Researcher: The target is a TIGR04338 family metallohydrolase from Tsukamurella, possibly just one domain of it.

Its sequence: MTALARDVQRAAVYRAEEMVRGLFEHAGAGRTVDVLGVPLTLPPEARFASVDAVQAYADRVLGPRAVRVRARAGAAGAHYERGPGGPVVAVPAGRDGAWALRELVILHELAHHVVAEQGADGAAHGPSFTRAFVDLAAQVMGPEVGLALRIVYTESGVAVG

The starting 63-residue minibinder: MTREEKIRELVKGNPELERGFERFLEIFKENREELIKKYGSEEGVYRMAKIIFLIKLERLKRR

Modelled complex:
């Protein structure tokens, strides 16, 4: 019987990920007078126009039928859950939730699936999760993205497994 | 050490990164209120700068 794990770094994880997304908003701008005057080049981040596009992406990253992607109401972000029909990633479908239909947000949810399939015990956003997300981002988007994520986690006090 | 001193020590010995840090300091001095507003505090501005220089330093180490 597995003991319930307290998700003590959840808020720090989400704050760190906001910072990472901010780096992509500045990448490729080409302006020396943006936030810091120091050039930083990162690979482009995919944006998704639909639930079907997210499903195709998840199939490419994890393999077909690894997770089912469905719409959710409201402006809330994406969410991973395991229900009676198996693993699901729920994504917002309306214009108010369009901010969440980007590659880093979706990969965060896919990393939850990776951890679940490994059978790892622990908090939802614990070291096993952050390790999985760093590795998945590096594999899918390139080593520079994995590096950026790891550094931002570390500088934010987030443990990475 | 101050946040400035910590980053200066971090980039010490790498002339390109040292020049980048001095450029950051000039940009911050010239745009102080705008950058503090954007990043929430002086601490927030230096935190983002430190992150960028850490990323650049780690890329050099992997070469």
């Amino acid at each position: 019987m597995t003991a319930l794990a307290r998700d003590v770094q959840r808020a720090a994880v989400y704050r760190a990920e906001e910072m990472v997304r901010g780096l992509f908003e500045h990448a490729g701008a080409g302006r020396t007078v943006d936030v810091l005057g120091v050039p930083l080049t990162l690979p482009p981040e995919a944006r998704f126009a639909s639930v079907d596009a997210v499903q195709a992406y998840a199939d490419r990253v994890l393999g077909p039928r690894a997770v089912r992607v469905r719409a959710r109401a409201g402006a809330a972000g994406a969410h991973y859950e395991r229900g009676p029909g198996g693993p699901v990633v729920a994504v917002p479908a309306g214009r108010d939730g369009a901010w969440a239909l980007r590659e880093l947000v979706i990969l965060h949810e896919l990393a939850h699936h990776v951890v679940a399939e490994q059978g790892a015990d622990g908090a939802a956003h614990g070291p096993s999760f952050t390790r999985a997300f760093v590795d998945l981002a590096a594999q899918v988007m390139g080593p520079e993205v994995g590096l950026a994520l790891r550094i931002v986690y570390t500088e934010s006090g987030v443990a990475v497994g | 050490m101050t946040r400035e001193e910590k980053i200066r020590e971090l980039v010490k010995g790498n002339p390109e990164l040292e020049r980048g840090f001095e450029r950051f300091l000039e940009i911050f001095k010239e745009n102080r209120e705008e950058l503090i507003k954007k990043y929430g505090s002086e601490e927030g501005v230096y935190r983002m700068a430190k992150i960028i220089f850490l990323i650049k330093l780690e890329r050099l180490k992997r070469r």

What is the site like?

Modeller: It is largely hydrophobic. The target presents a strand-and-loop stretch from V35 to L42, beside helical residues including M19, L23, L147, I151 and E155. The binder meets it mainly with helix 3, helped by helix 2. All structures and binding changes here are computational predictions, not measurements.

Researcher: The start is our first reference. What does swapping E33→S/M48→L/I51→T in the binder do?

Modeller: It is predicted to be severely damaging. L48 trades the target's M19 for V35, while the smaller, polar T51 only grazes the surface where I51 rested on V152 and E155. Position 33 makes no lasting contact, so poorer hydrophobic packing is the likely cost.

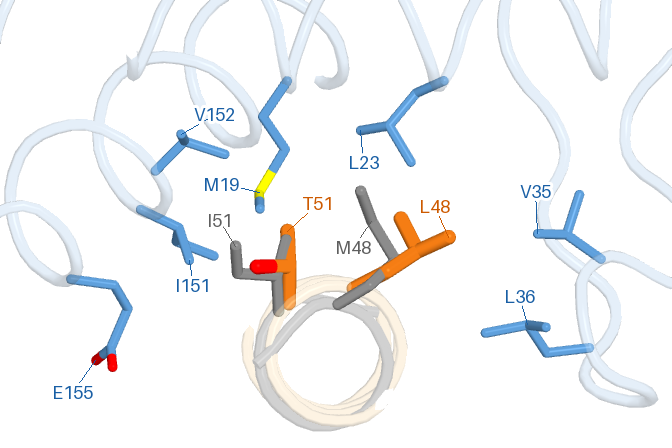
M48→L/I51→T near target M19, V35 and V152, with old side chains gray, new ones orange and target residues blue. The close-ups each come from a single predicted structure, whose polar contacts are dashed; only those that persist from model to model count as bonds in the text.

Researcher: And R23→K/K50→S?

Modeller: That candidate is predicted to be damaging. K23 gains a salt bridge to the target's D34 and a backbone hydrogen bond to G37. But serine at 50 gives up the salt bridge to target E155, which may outweigh those gains.

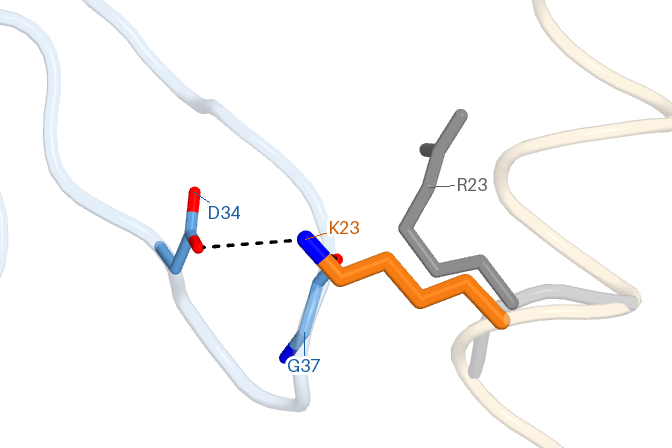
R23→K with target D34 and G37.

Researcher: What about R47→F/R59→M?

Modeller: The pair is predicted to be advantageous and becomes the reference. F47 keeps the target's M19 and adds packing against E155. M59 gives up a hydrogen bond to the T41 backbone but reaches target L40. Uncharged side chains plausibly suit these greasy patches better, though neither swap is isolated.

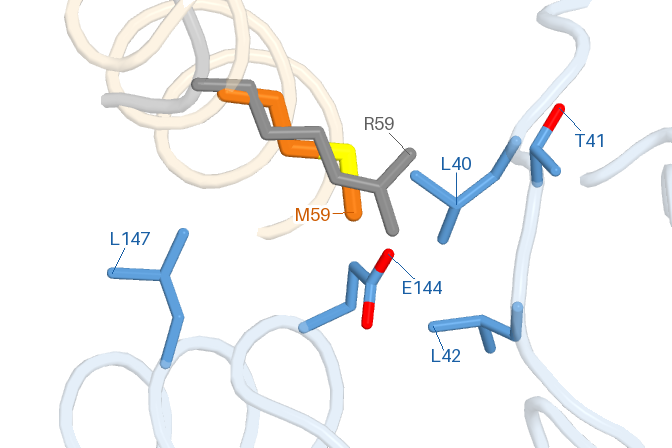
R59→M with target L40, T41 and E144.

Researcher: How does L35→F/F47→I fare?

Modeller: The prediction is damaging. Position 35 touches the target's L36 either way, but I47 loses both M19 and E155. Being hydrophobic seems insufficient here without enough reach.

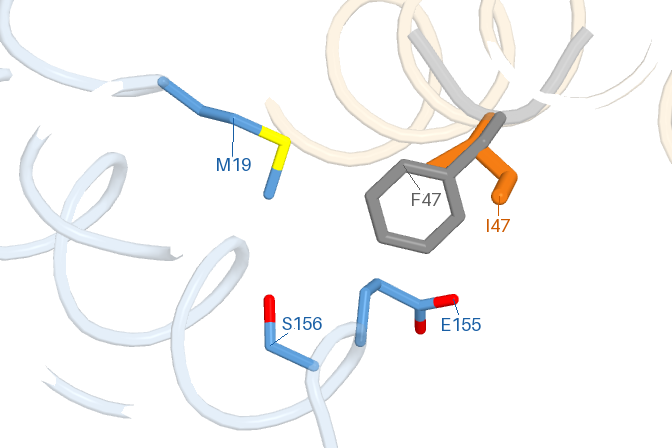
F47→I with target M19 and E155.

Researcher: Y39→D/F47→Q/M48→V?

Modeller: These are predicted to be very damaging. D39 loses the target's L36, Q47 leaves M19 and merely brushes E155, and the short V48 loses L23. All three thin the hydrophobic cover, so blame cannot be divided.

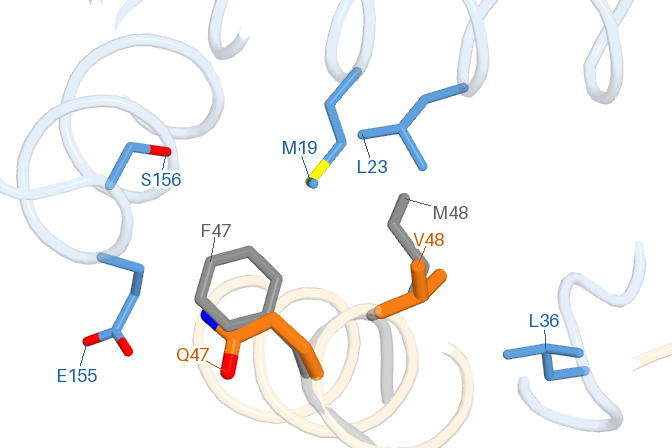
M48→V/F47→Q with target M19, L23 and L36.

Researcher: What happens with I55→K/E58→L?

Modeller: It is predicted to be severely damaging, with no reliable bound arrangement. In the reference, I55 nestles among the target's L40, A148 and I151, and E58 lies against L147 and I151. Burying a lysine's charge in that nonpolar patch is the likelier problem.

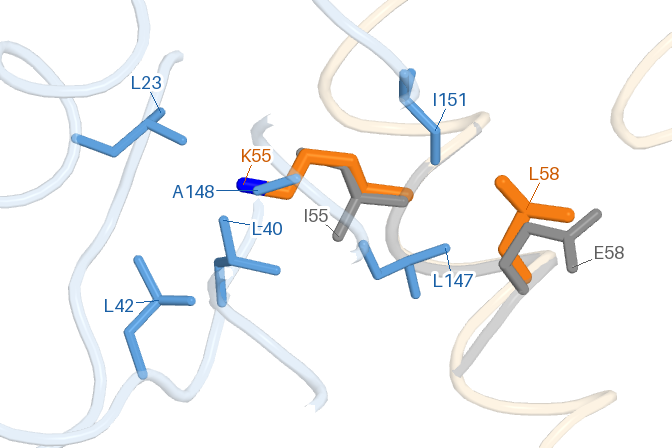
I55→K/E58→L laid onto the earlier pose, near target L40, L147 and I151.

Researcher: And L35→F/L54→A?

Modeller: A strongly damaging result is predicted. F35 still meets the target's L36, while A54 keeps I151 but no longer reaches E155. Lost bulk at 54 could explain it, although both candidates carrying F35 fall behind.

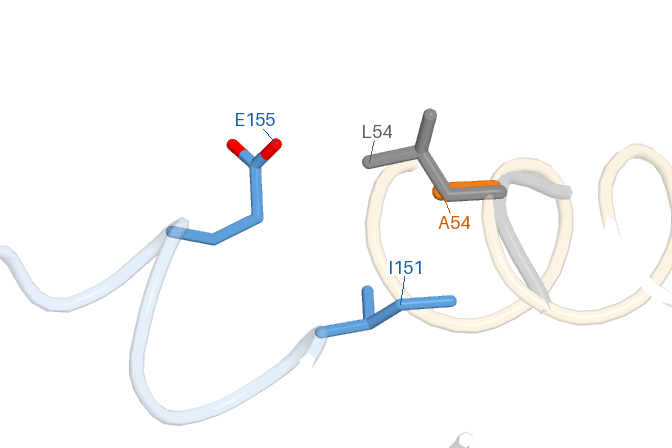
L54→A with target I151 and E155.

Researcher: What of Y39→R/V45→S?

Modeller: This too is predicted to be very damaging, and the binder's placement becomes uncertain. Y39 rests on the target's L36 in the reference, and V45 skims it. Charged and polar replacements probably make poor neighbours for that leucine.

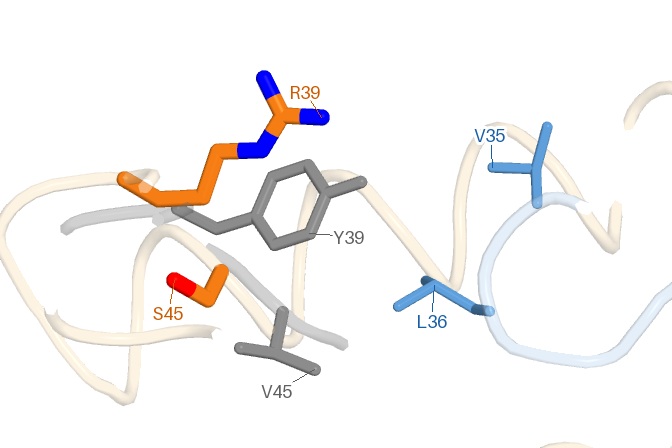
Y39→R/V45→S laid onto the earlier pose, beside target V35 and L36.

Researcher: K38→Y/A49→S?

Modeller: The swaps are predicted to be damaging. Y38 loses a faint touch on the target's H26, and S49 grazes L36 just as alanine does. Such small contact changes do not explain the result.

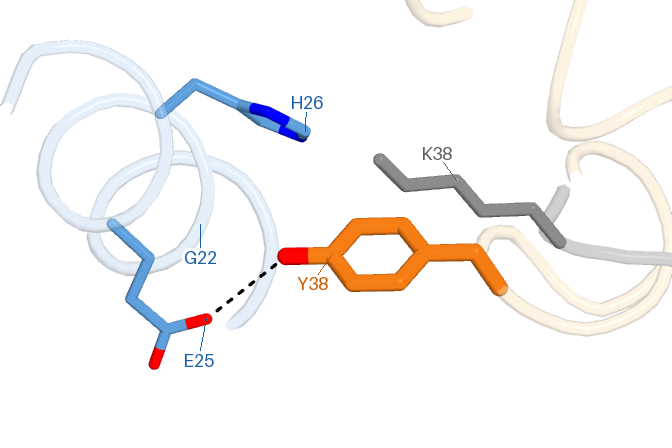
K38→Y near target G22, E25 and H26.

Researcher: How about G20→N/I27→Y?

Modeller: This candidate is predicted to be advantageous, and both swaps join the reference. Where glycine hardly reaches the target's V38, N20 lies against V38 and P39. Y27 keeps target G37 and adds L36. Together they seem to give helix 2 a broader hold on this stretch.

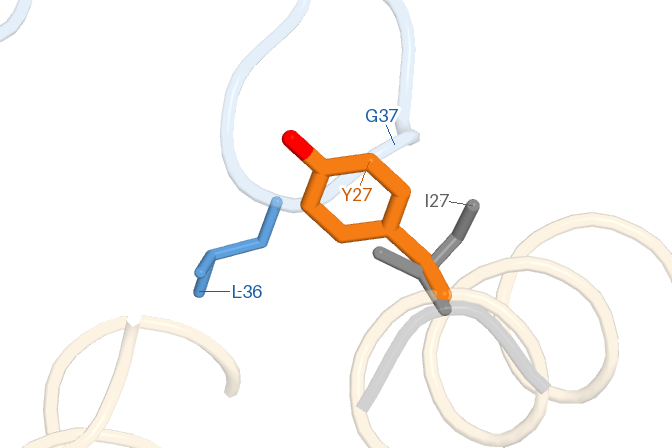
I27→Y with target L36 and G37.

Researcher: And R23→K/K50→R?

Modeller: They are predicted to be tolerated, with no real change, so the reference stays. K23 loses the hydrogen bond to the target's G37 backbone, while R50 preserves the E155 salt bridge. This suggests that K50→S was the costly half of the earlier pair.

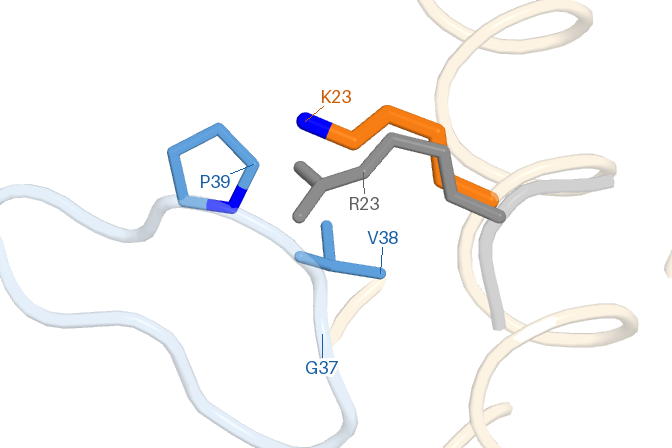
R23→K beside target G37, V38 and P39.

Researcher: What does L35→G/I55→R do?

Modeller: It is predicted to be severely damaging, leaving no dependable docking. Glycine removes a side chain that covers the target's L36 and may loosen helix 2. Arginine, like lysine before, brings charge to the patch around target L40, A148 and I151.

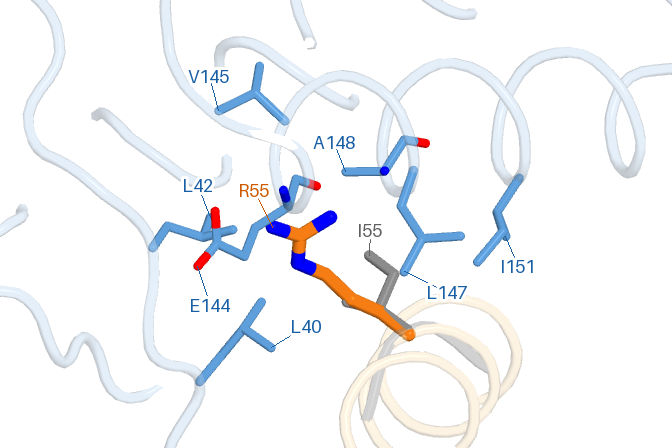
I55→R laid onto the earlier pose, among target L40, A148 and I151.

Researcher: N20→L/M48→I/L54→Y?

Modeller: The trio is predicted to be highly damaging. L20 and Y54 keep their predecessors' partners, but I48 loses the target's M19 and holds only L36. Methionine's long, flexible chain may fit best there, though tyrosine's bulk at 54 could also matter.

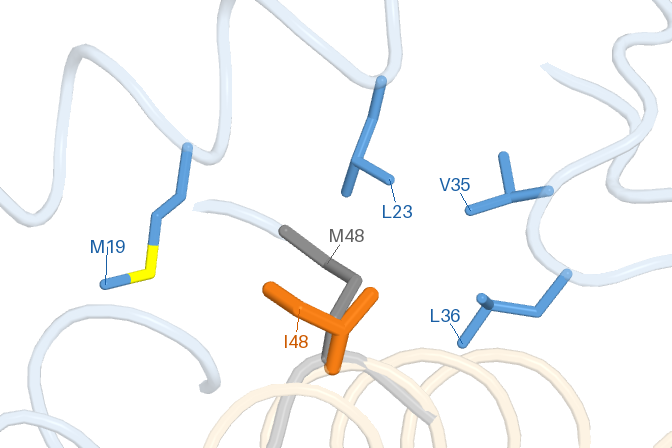
M48→I with target M19, L23 and L36.

Researcher: What about F21→A/I52→L/R62→M?

Modeller: These are predicted to be advantageous, making a new reference. L52 keeps the target's V35 and V38 and exchanges L36 for L40. M62 settles against target P143, E144 and L147, where arginine makes only glancing contact. Position 21 has no steady partner. The added packing at 62 is a plausible contributor.

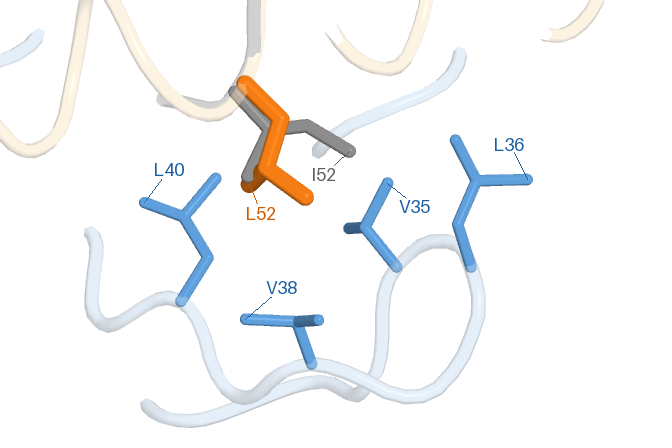
I52→L with target V35, L36, V38 and L40.

Researcher: And F24→L/L52→I?

Modeller: The prediction is tolerated, essentially level, and neither swap is kept. L24 touches the target's V38 as well as L36, while I52 shifts from L40 back to L36. Both positions appear to allow some hydrophobic variation.

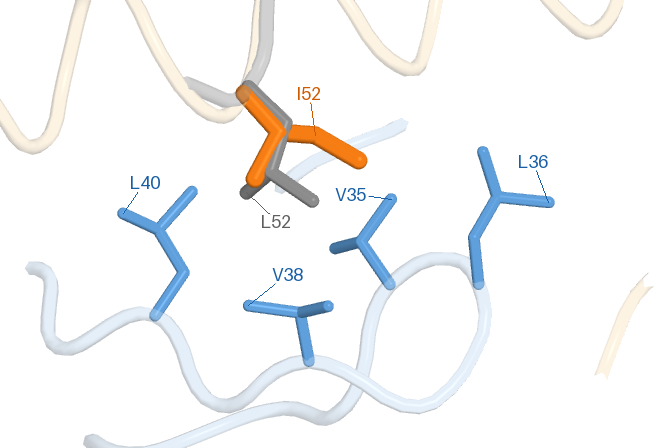
L52→I with target V35, L36, V38 and L40.

Researcher: Y27→L/K50→F/L52→I?

Modeller: That combination is predicted to be damaging. L27 loses the target's G37, F50 cannot form the E155 salt bridge, and I52 loses L40. Since I52 was just tolerated in other company, suspicion falls on 27 and 50.

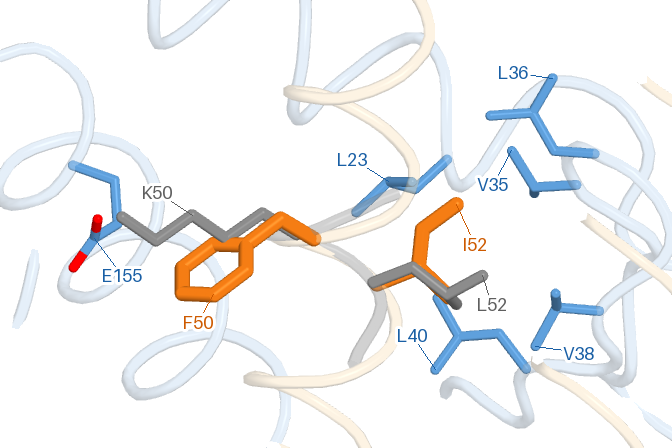
L52→I/K50→F with target V38, L40 and E155.

Researcher: How does Y27→I/L54→I/M62→R do?

Modeller: It is predicted to be damaging. I27 scarcely reaches the target's L36 and G37, while I54 keeps leucine's partners. R62 loses P143 and E144 and sits near the target's R150, where like charges may repel.

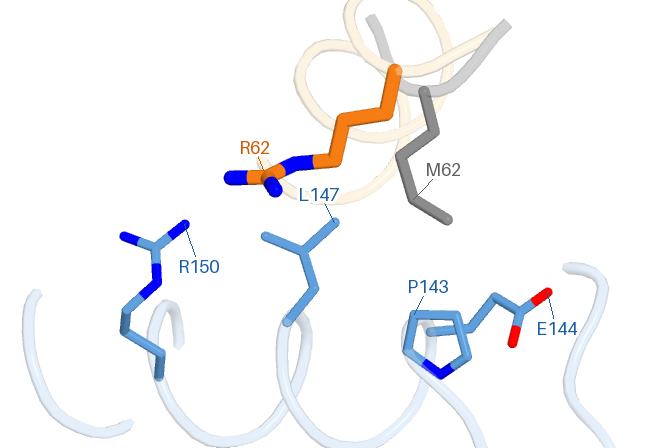
M62→R with target P143, E144, L147 and R150.

Researcher: Which design is best overall?

Modeller: The one carrying G20→N/F21→A/I27→Y/R47→F/I52→L/R59→M/R62→M. It is predicted to be strongly advantageous over the start, with a confidently modelled interface.

Its sequence: MTREEKIRELVKGNPELERNAERFLEYFKENREELIKKYGSEEGVYFMAKILFLIKLEMLKMR

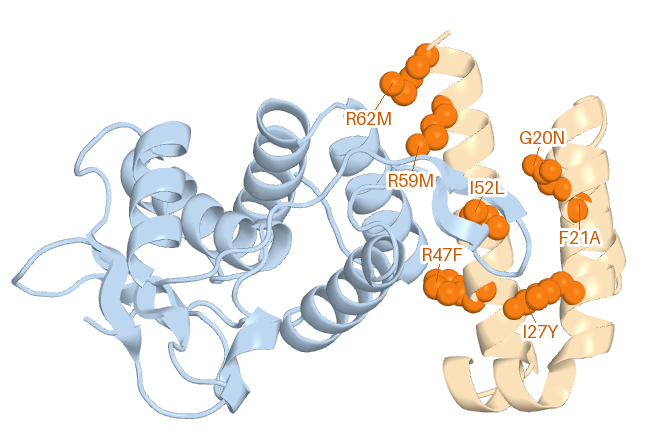
The final complex, target pale blue and binder pale orange, with side chains that differ from the start as orange spheres.

Researcher: So what does this target want?

Modeller: The predictions favor a hydrophobic face along helix 3, though the swaps came in groups and individual roles are inferred. Binder F47 and M48 supply reach toward the target's M19 and L23. I51, L54 and I55 cover the target helix from A148 to E155, leucine or isoleucine at 52 meets V35 and V38, and methionines at 59 and 62 extend the face to L40 and L147.

On helix 2, they favor Y27, L35, Y39 and a hydrophobic residue at 24 around the target's L36, with N20 against V38. Lysine or arginine at 50 pairs with target E155, and binder K56 keeps its hydrogen bond to the target's P39 backbone throughout the improved designs' starting and final models.

They disfavor charge at 39 or 55, shorter side chains at 47 and 48, losing the positive charge at 50, and arginine at 62 beside the target's R150.